# Side-chain replacements in a minibinder against toxin CcdB

The target, the bacterial toxin CcdB: MAHLDVFRNPDATTASVIPYVVDVQSELLADLPTHVVIPLAYPEAIETPILRLNPKVGVGDTALVVLTQDMASVSNRLLRHPVANLSPQRDEILAALDFLFTGF

The starting minibinder, 65 residues long: MEFIKELEFPEDGRILKFYKKGDRTYLHVVNPKDTDGYYAPVIEAWRENGELKPRSVTVPKEELQ

The predicted pose of the binder on its target:
Amino acid sequence: MAHLDVFRNPDATTASVIPYVVDVQSELLADLPTHVVIPLAYPEAIETPILRLNPKVGVGDTALVVLTQDMASVSNRLLRHPVANLSPQRDEILAALDFLFTGF
Amino acid sequence: MEFIKELEFPEDGRILKFYKKGDRTYLHVVNPKDTDGYYAPVIEAWRENGELKPRSVTVPKEELQ
């Protein structure tokens, strides 16, 4: 499990709107039983994305919006079979985290 | 813990409360249906080598007052 691995959303009740989550847990803490994730939602599901907080990212051919304010903790047992990794867009994701915690 | 700020996202109805203890910040996502237990899951964040590091932890609810 690596920093910024992308997984399918384990919560089936929201998966039609939020197909994926991105693991933002530090690789130094990857062995912890829970990981912090951020939902990646289809752009049409988001009416008014907040600049700097909700950057756009790509998973394969699919464009998605990072819902930083919806970050949550999930069991690492639910994070299996990563489908992508967002390290090419790391700076945008980390800037969104910074903005959430320090920027408002 | 010392309360820092509260963010409300009207479109989602979510309230995020931020607390400080030492060099770490704690994010509590307020759930109005959370009525059980003495502990709350929160996201602890600190800065290491300039980079914000989040992790999931649990804290006694009395620390979030």

The binder's strands cover a hydrophobic surface formed by CcdB's V24, V36, M71 and C-terminal L97, L100, F101 and F104. The site also includes the charged target residues D70, R90 and D98. Every structure and binding effect here is computed rather than measured.

Each variant alters the current lead, the best binder so far, beginning with the starting design.

## L7S, W46L, R47Y and E51Y

Problem: How do L7S, W46L, R47Y and E51Y fare together?

Solution: The set is computed to be strongly unfavorable. Originally, L7 and W46 rest against target F104 and L29, while R47 and E51 form salt bridges with target D98 and R90. The variant cannot be placed reliably, and no single replacement can be blamed.

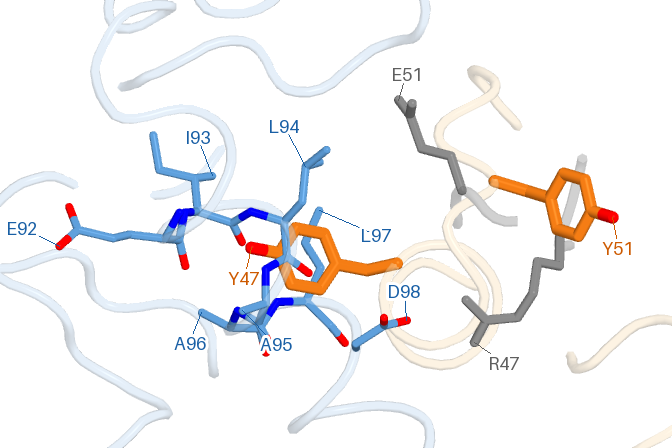
E51Y and R47Y laid onto the earlier pose near target L94 and D98, with old side chains gray, new ones orange and target residues blue. Here and below, any dashes link polar atoms that lie close in one sampled model; the text goes by what most predictions agree on, which may be fewer bonds.

## L7K, F18I, P41D and P54L

Problem: What follows from combining L7K, F18I, P41D and P54L?

Solution: This variant is computed to be highly unfavorable, with no dependable binding geometry. P41 has no stable partner, but L7 covers target F104, F18 meets target L100 and F101, and P54 meets target V24 and V36. Several hydrophobic contacts change at once, so their effects cannot be separated.

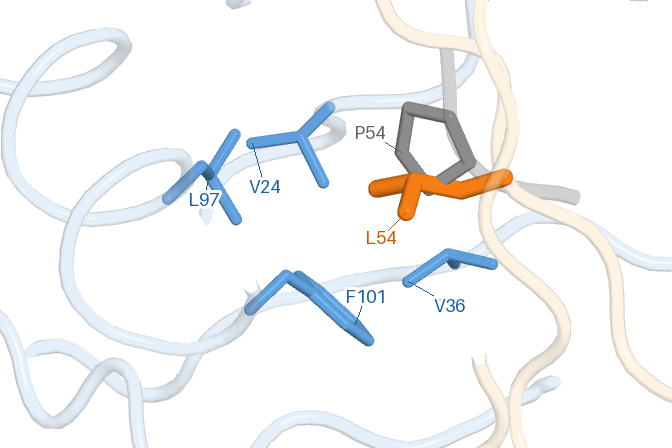
P54L beside target V24, V36, L97 and F101.

## K5Y

Problem: What does K5Y do in the first strand?

Solution: Tyrosine is computed to be very unfavorable. K5 hydrogen-bonds to the backbone of target F101, which a bulky ring may be unable to approach in the same way, although the variant's pose is uncertain.

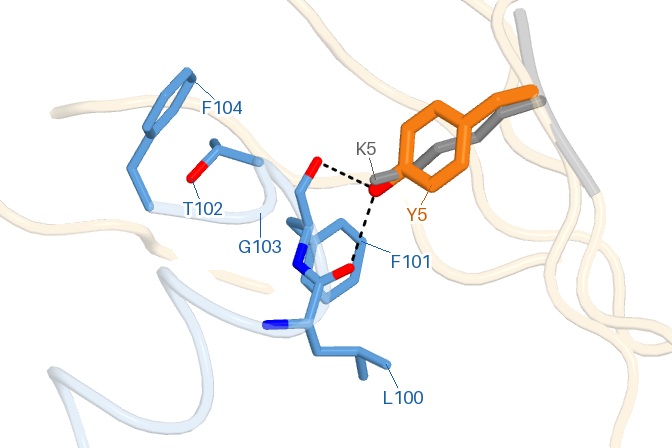
K5Y near target residues L100 through F104.

## P54L

Problem: How does P54L fare alone?

Solution: It is computed to be favorable and gives the new lead. In the fifth strand, proline touches target V24 and V36, whereas leucine reaches target V24, L97 and F101, and its backbone hydrogen-bonds with target S26. A longer side chain and a freed backbone NH plausibly both help. Elsewhere, binder D12 gains contacts with target Q69 and D70.

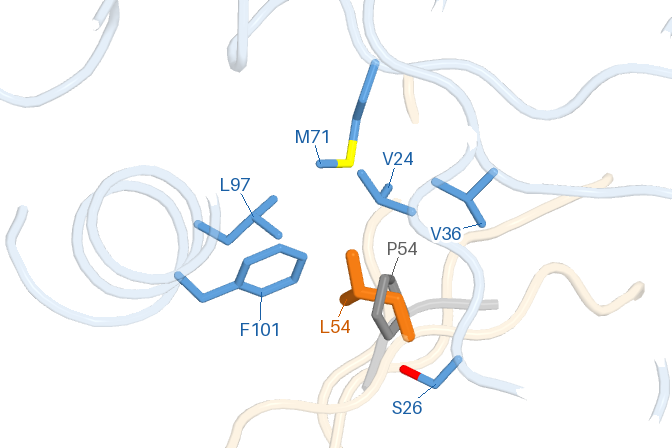
P54L among target V24, S26, L97 and F101.

## K5S

Problem: What happens when K5S shortens the lysine?

Solution: Serine is computed to be strongly unfavorable. K5 only grazes CcdB's C-terminal residues in the current lead, and serine makes no lasting contact. Binder D12 and R14 also lose hydrogen bonds, so the cost may be partly indirect.

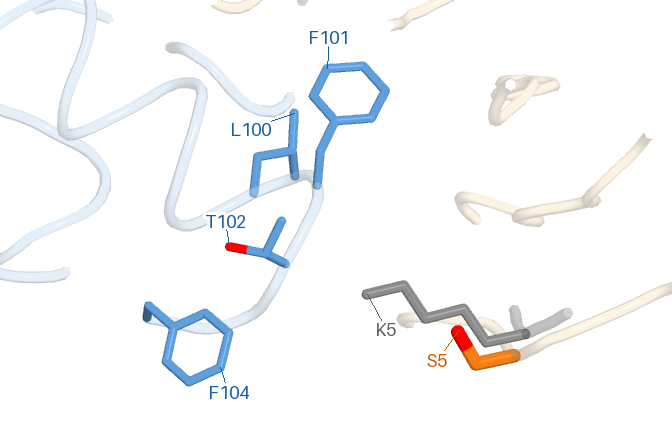
K5S near target L100, F101 and F104.

## R14I

Problem: How does R14I affect the second strand's interactions?

Solution: The replacement is computed to be sharply unfavorable. Arginine hydrogen-bonds to the backbone of target D70 and M71. Isoleucine lies against target Q69 and D70, but its side chain cannot donate hydrogen bonds, which probably explains the loss.

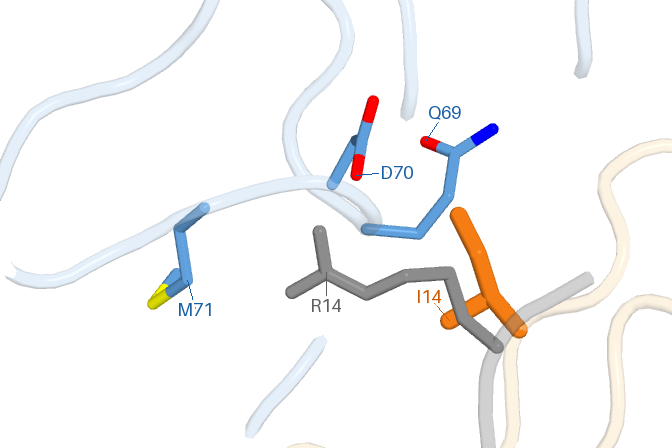
R14I beside target Q69, D70 and M71.

## K5Y, L7F, T25M and L54H

Problem: What is the joint effect of K5Y, L7F, T25M and L54H?

Solution: Together they are computed to be very unfavorable, and no trustworthy pose emerges. The replacements alter L7 beside target F104, and T25 and L54 beside target F101. Histidine brings polarity to a hydrophobic patch, but K5Y, already costly alone, could suffice.

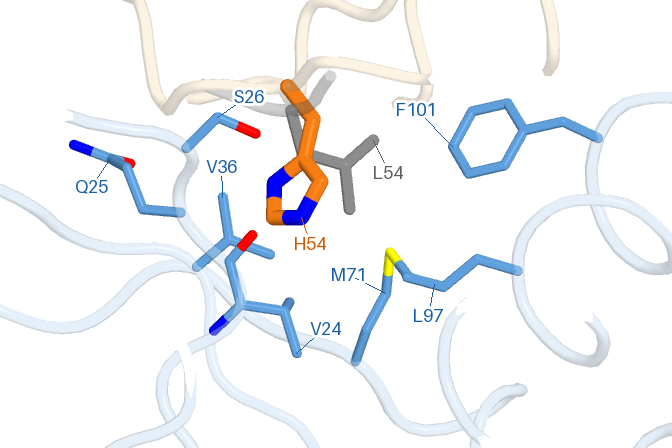
L54H laid onto the earlier pose near target V24, S26, L97 and F101.

## K5M

Problem: How does K5M compare with the current lead?

Solution: Methionine is computed to be highly unfavorable, leaving the binder's placement unresolved. It roughly matches lysine's length, which suggests that the charged amine matters, though K5's slight contacts here do not explain so large an effect.

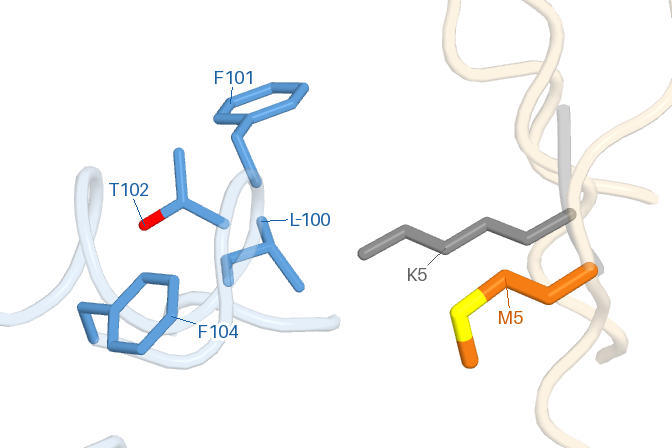
K5M near target L100, F101 and F104.

## D12G

Problem: What does the loop replacement D12G do?

Solution: Glycine is computed to be favorable and is carried forward. D12 hydrogen-bonds to target Q69 but sits against the likewise negative target D70. Glycine keeps neither contact, so relief of repulsion may outweigh the lost bond.

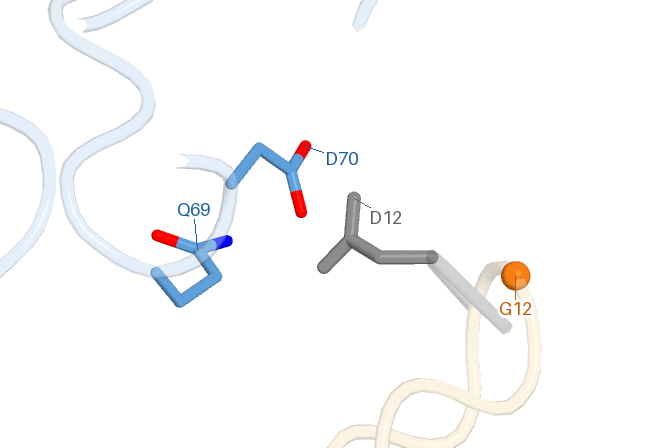
D12G near target Q69 and D70.

## E2K

Problem: What comes of the charge reversal E2K?

Solution: It is computed to be about neutral, and the current lead stands. Neither side chain engages CcdB consistently from this first-strand position.

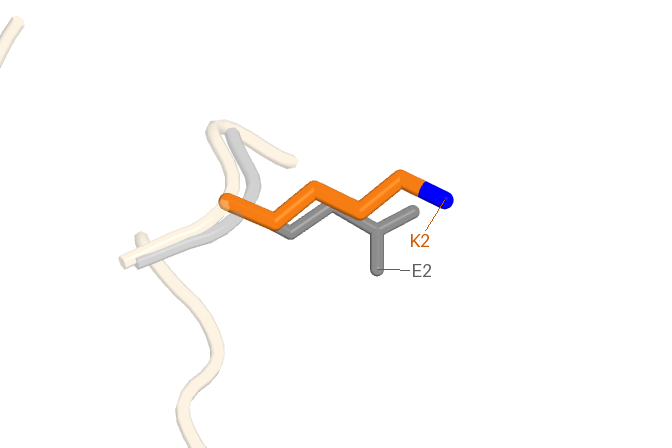
E2K, with no target residue close enough to draw.

## T25I

Problem: How does T25I fare in the third strand?

Solution: Isoleucine is computed to be unfavorable. Both residues lie against target F101, so the contacts leave the difference unexplained.

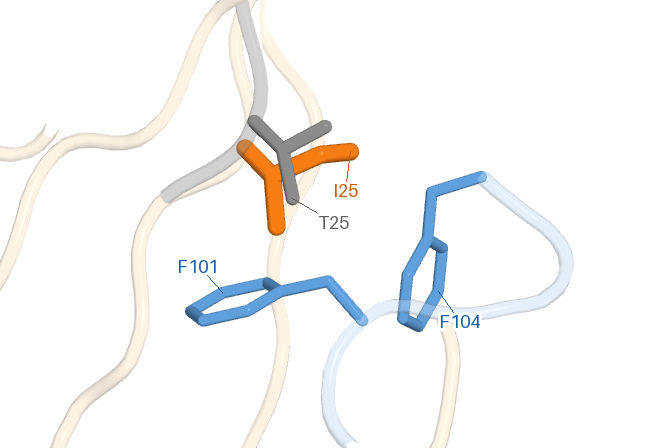
T25I beside target F101 and F104.

## E11G, R14T, F18I and L27I

Problem: What results from E11G, R14T, F18I and L27I together?

Solution: The combination is computed to be strongly unfavorable and has no reliable pose. E11 lacks a steady partner, but R14 pairs with target D70, and F18 and L27 both contact target F101. Lost charge pairing and reshaped packing are both possible causes.

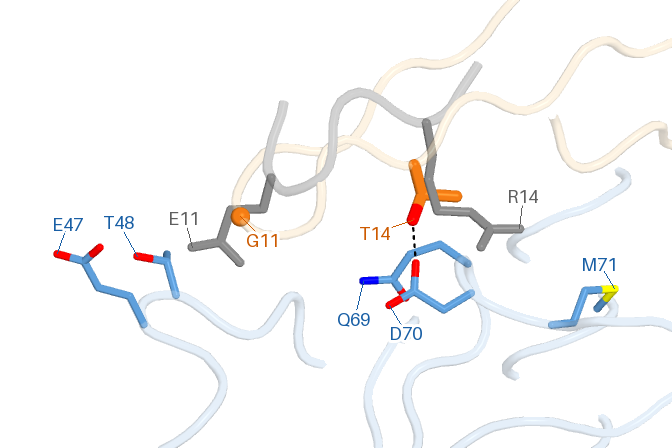
R14T and E11G near target E47, T48, Q69 and D70.

## L7Y, R14K, E51L and R55L

Problem: How does the binder respond to L7Y, R14K, E51L and R55L?

Solution: These are computed to be very unfavorable as a group. Y7 still meets target F104, K14 keeps the salt bridge to target D70, and L55 retains target L29 and L32. The clearest loss is E51's salt bridge to target R90 and its packing on target L94, but no variant isolates it.

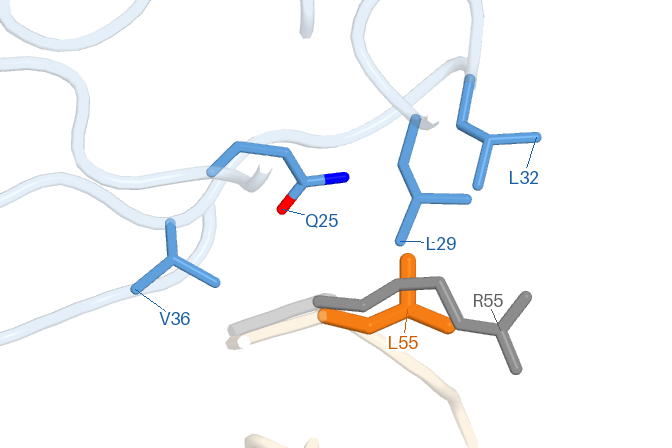
R55L beside target L29 and L32.

## W46Y

Problem: What does W46Y change in the fourth strand?

Solution: The smaller aromatic is computed to be unfavorable. Tryptophan brushes target L29 and tyrosine loses that touch, though so light a contact may be only part of the reason.

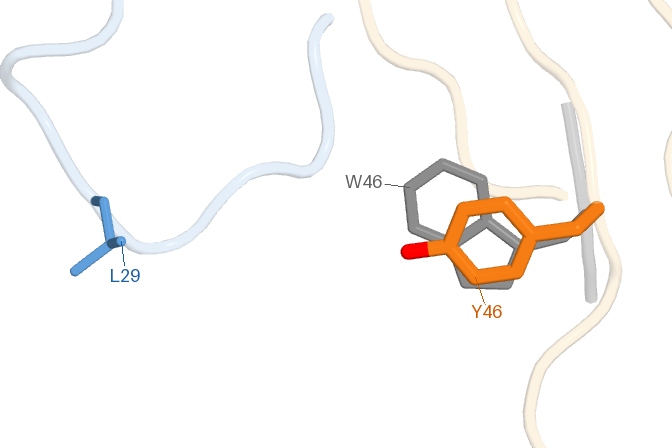
W46Y near target L29.

## L52R

Problem: What happens when L52R adds a charge to the fifth strand?

Solution: Arginine is computed to be highly unfavorable. It keeps leucine's contacts with target L97 and F101 and adds a salt bridge to target D98, but binder L7 leaves target F104. That loss, or the cost of a charge beside hydrophobic residues, may outweigh the new pairing.

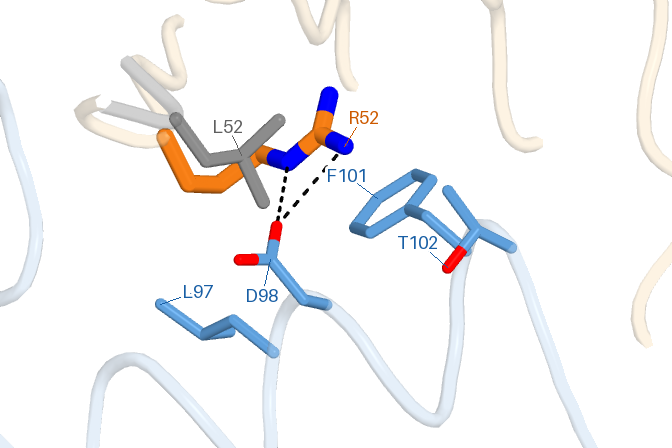
L52R beside target L97, D98 and F101.

## R47L

Problem: How does R47L fare in the fourth strand?

Solution: Leucine is computed to be strongly unfavorable, and the binder finds no convincing placement. An uncharged side chain cannot reproduce R47's salt bridge with target D98, suggesting that this pair helps anchor the binder.

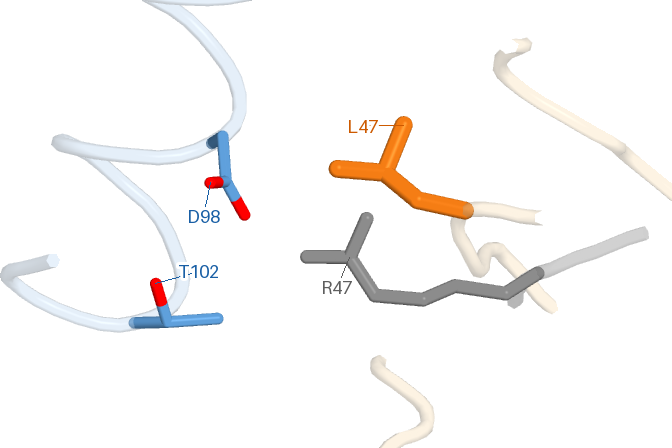
R47L near target D98 and T102.

## E2K, G12S, G37P and K53V

Problem: What do E2K, G12S, G37P and K53V do together?

Solution: They are computed to be favorable, and all enter the current lead. Binder positions 2 and 37 still lack stable contacts, S12 now grazes target D70, and V53 brushes target L29 as well as the target S26 that lysine touches.

Elsewhere, K5 gains a hydrogen bond to target L100's backbone and packing on target F104, and E11 bonds to target E47's backbone, while binder L54 and S56 give up some contacts. The benefit may be indirect and cannot be assigned to one replacement.

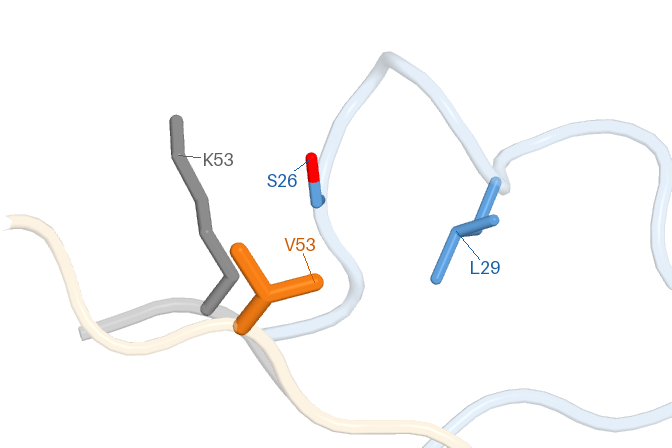
K53V near target S26 and L29.

## K5L

Problem: What is the effect of K5L?

Solution: It is computed to be sharply unfavorable. Leucine preserves packing on target F104 but loses lysine's hydrogen bonds to the backbone of target L100 and F101. Target F104 also trades binder L7 for binder I4, F18 and T25. Together with the tyrosine, serine and methionine results, this suggests that the site prefers a long side chain offering an amine to carbonyls at the helix end.

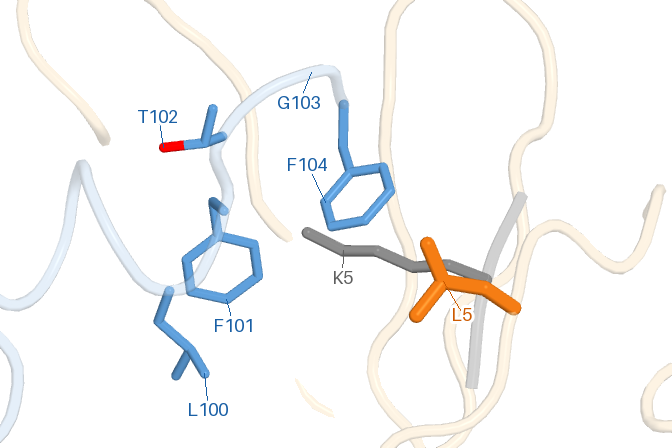
K5L beside target L100, F101 and F104.

## V29I

Problem: What does V29I do in the third strand?

Solution: The larger side chain is computed to be favorable and is kept. Valine and isoleucine both only skim target M71, so the local contact does not explain the gain. A subtle shift may: K5 exchanges packing on target F104 for a hydrogen bond to target G103's backbone, and binder F9 reaches target F104.

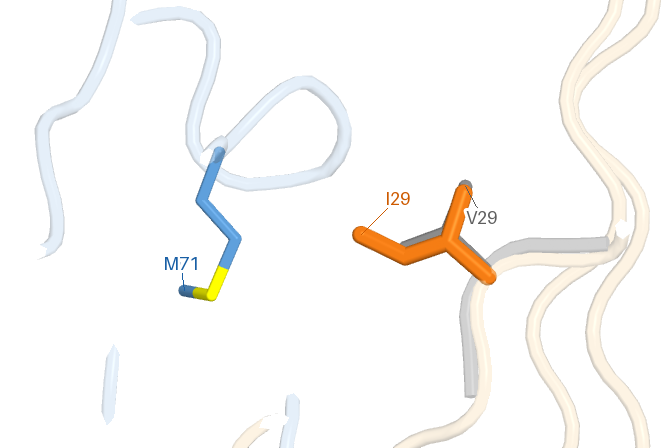
V29I near target M71.

## What CcdB wants from a binder

The best design overall carries E2K, D12S (by way of glycine), V29I, G37P, K53V and P54L. It is computed to be far more favorable than the start, with a confidently predicted interface.

Its sequence: MKFIKELEFPESGRILKFYKKGDRTYLHIVNPKDTDPYYAPVIEAWRENGELVLRSVTVPKEELQ

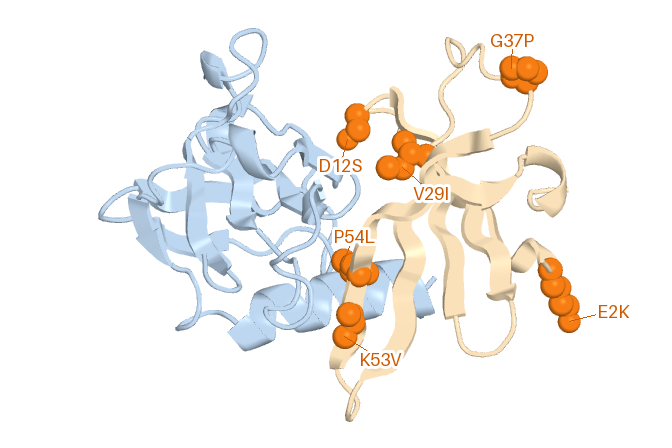
The final complex, with CcdB pale blue, the binder pale orange and side chains that differ from the start as orange spheres.

The predictions favor a hydrophobic core around target F101, built from binder F18, L27, A45, L52 and L54, with threonine preferred to isoleucine at 25. Binder L7 and F9 cover target F104, I43 covers target V36 and M71, and W46 meets target L29. Leucine is preferred to proline at binder position 54, and isoleucine to valine at 29.

Around that core, they favor long, charged side chains: K5 for CcdB's C-terminal backbone, R14 for its backbone from Q69 to M71, and R47 for its D98. Binder E51 pairs with target R90, though it is never tested alone. The predictions argue against an acid at binder position 12 beside target D70, arginine at 52, tyrosine at 46, and trading K5, R14 or R47 for hydrophobic residues.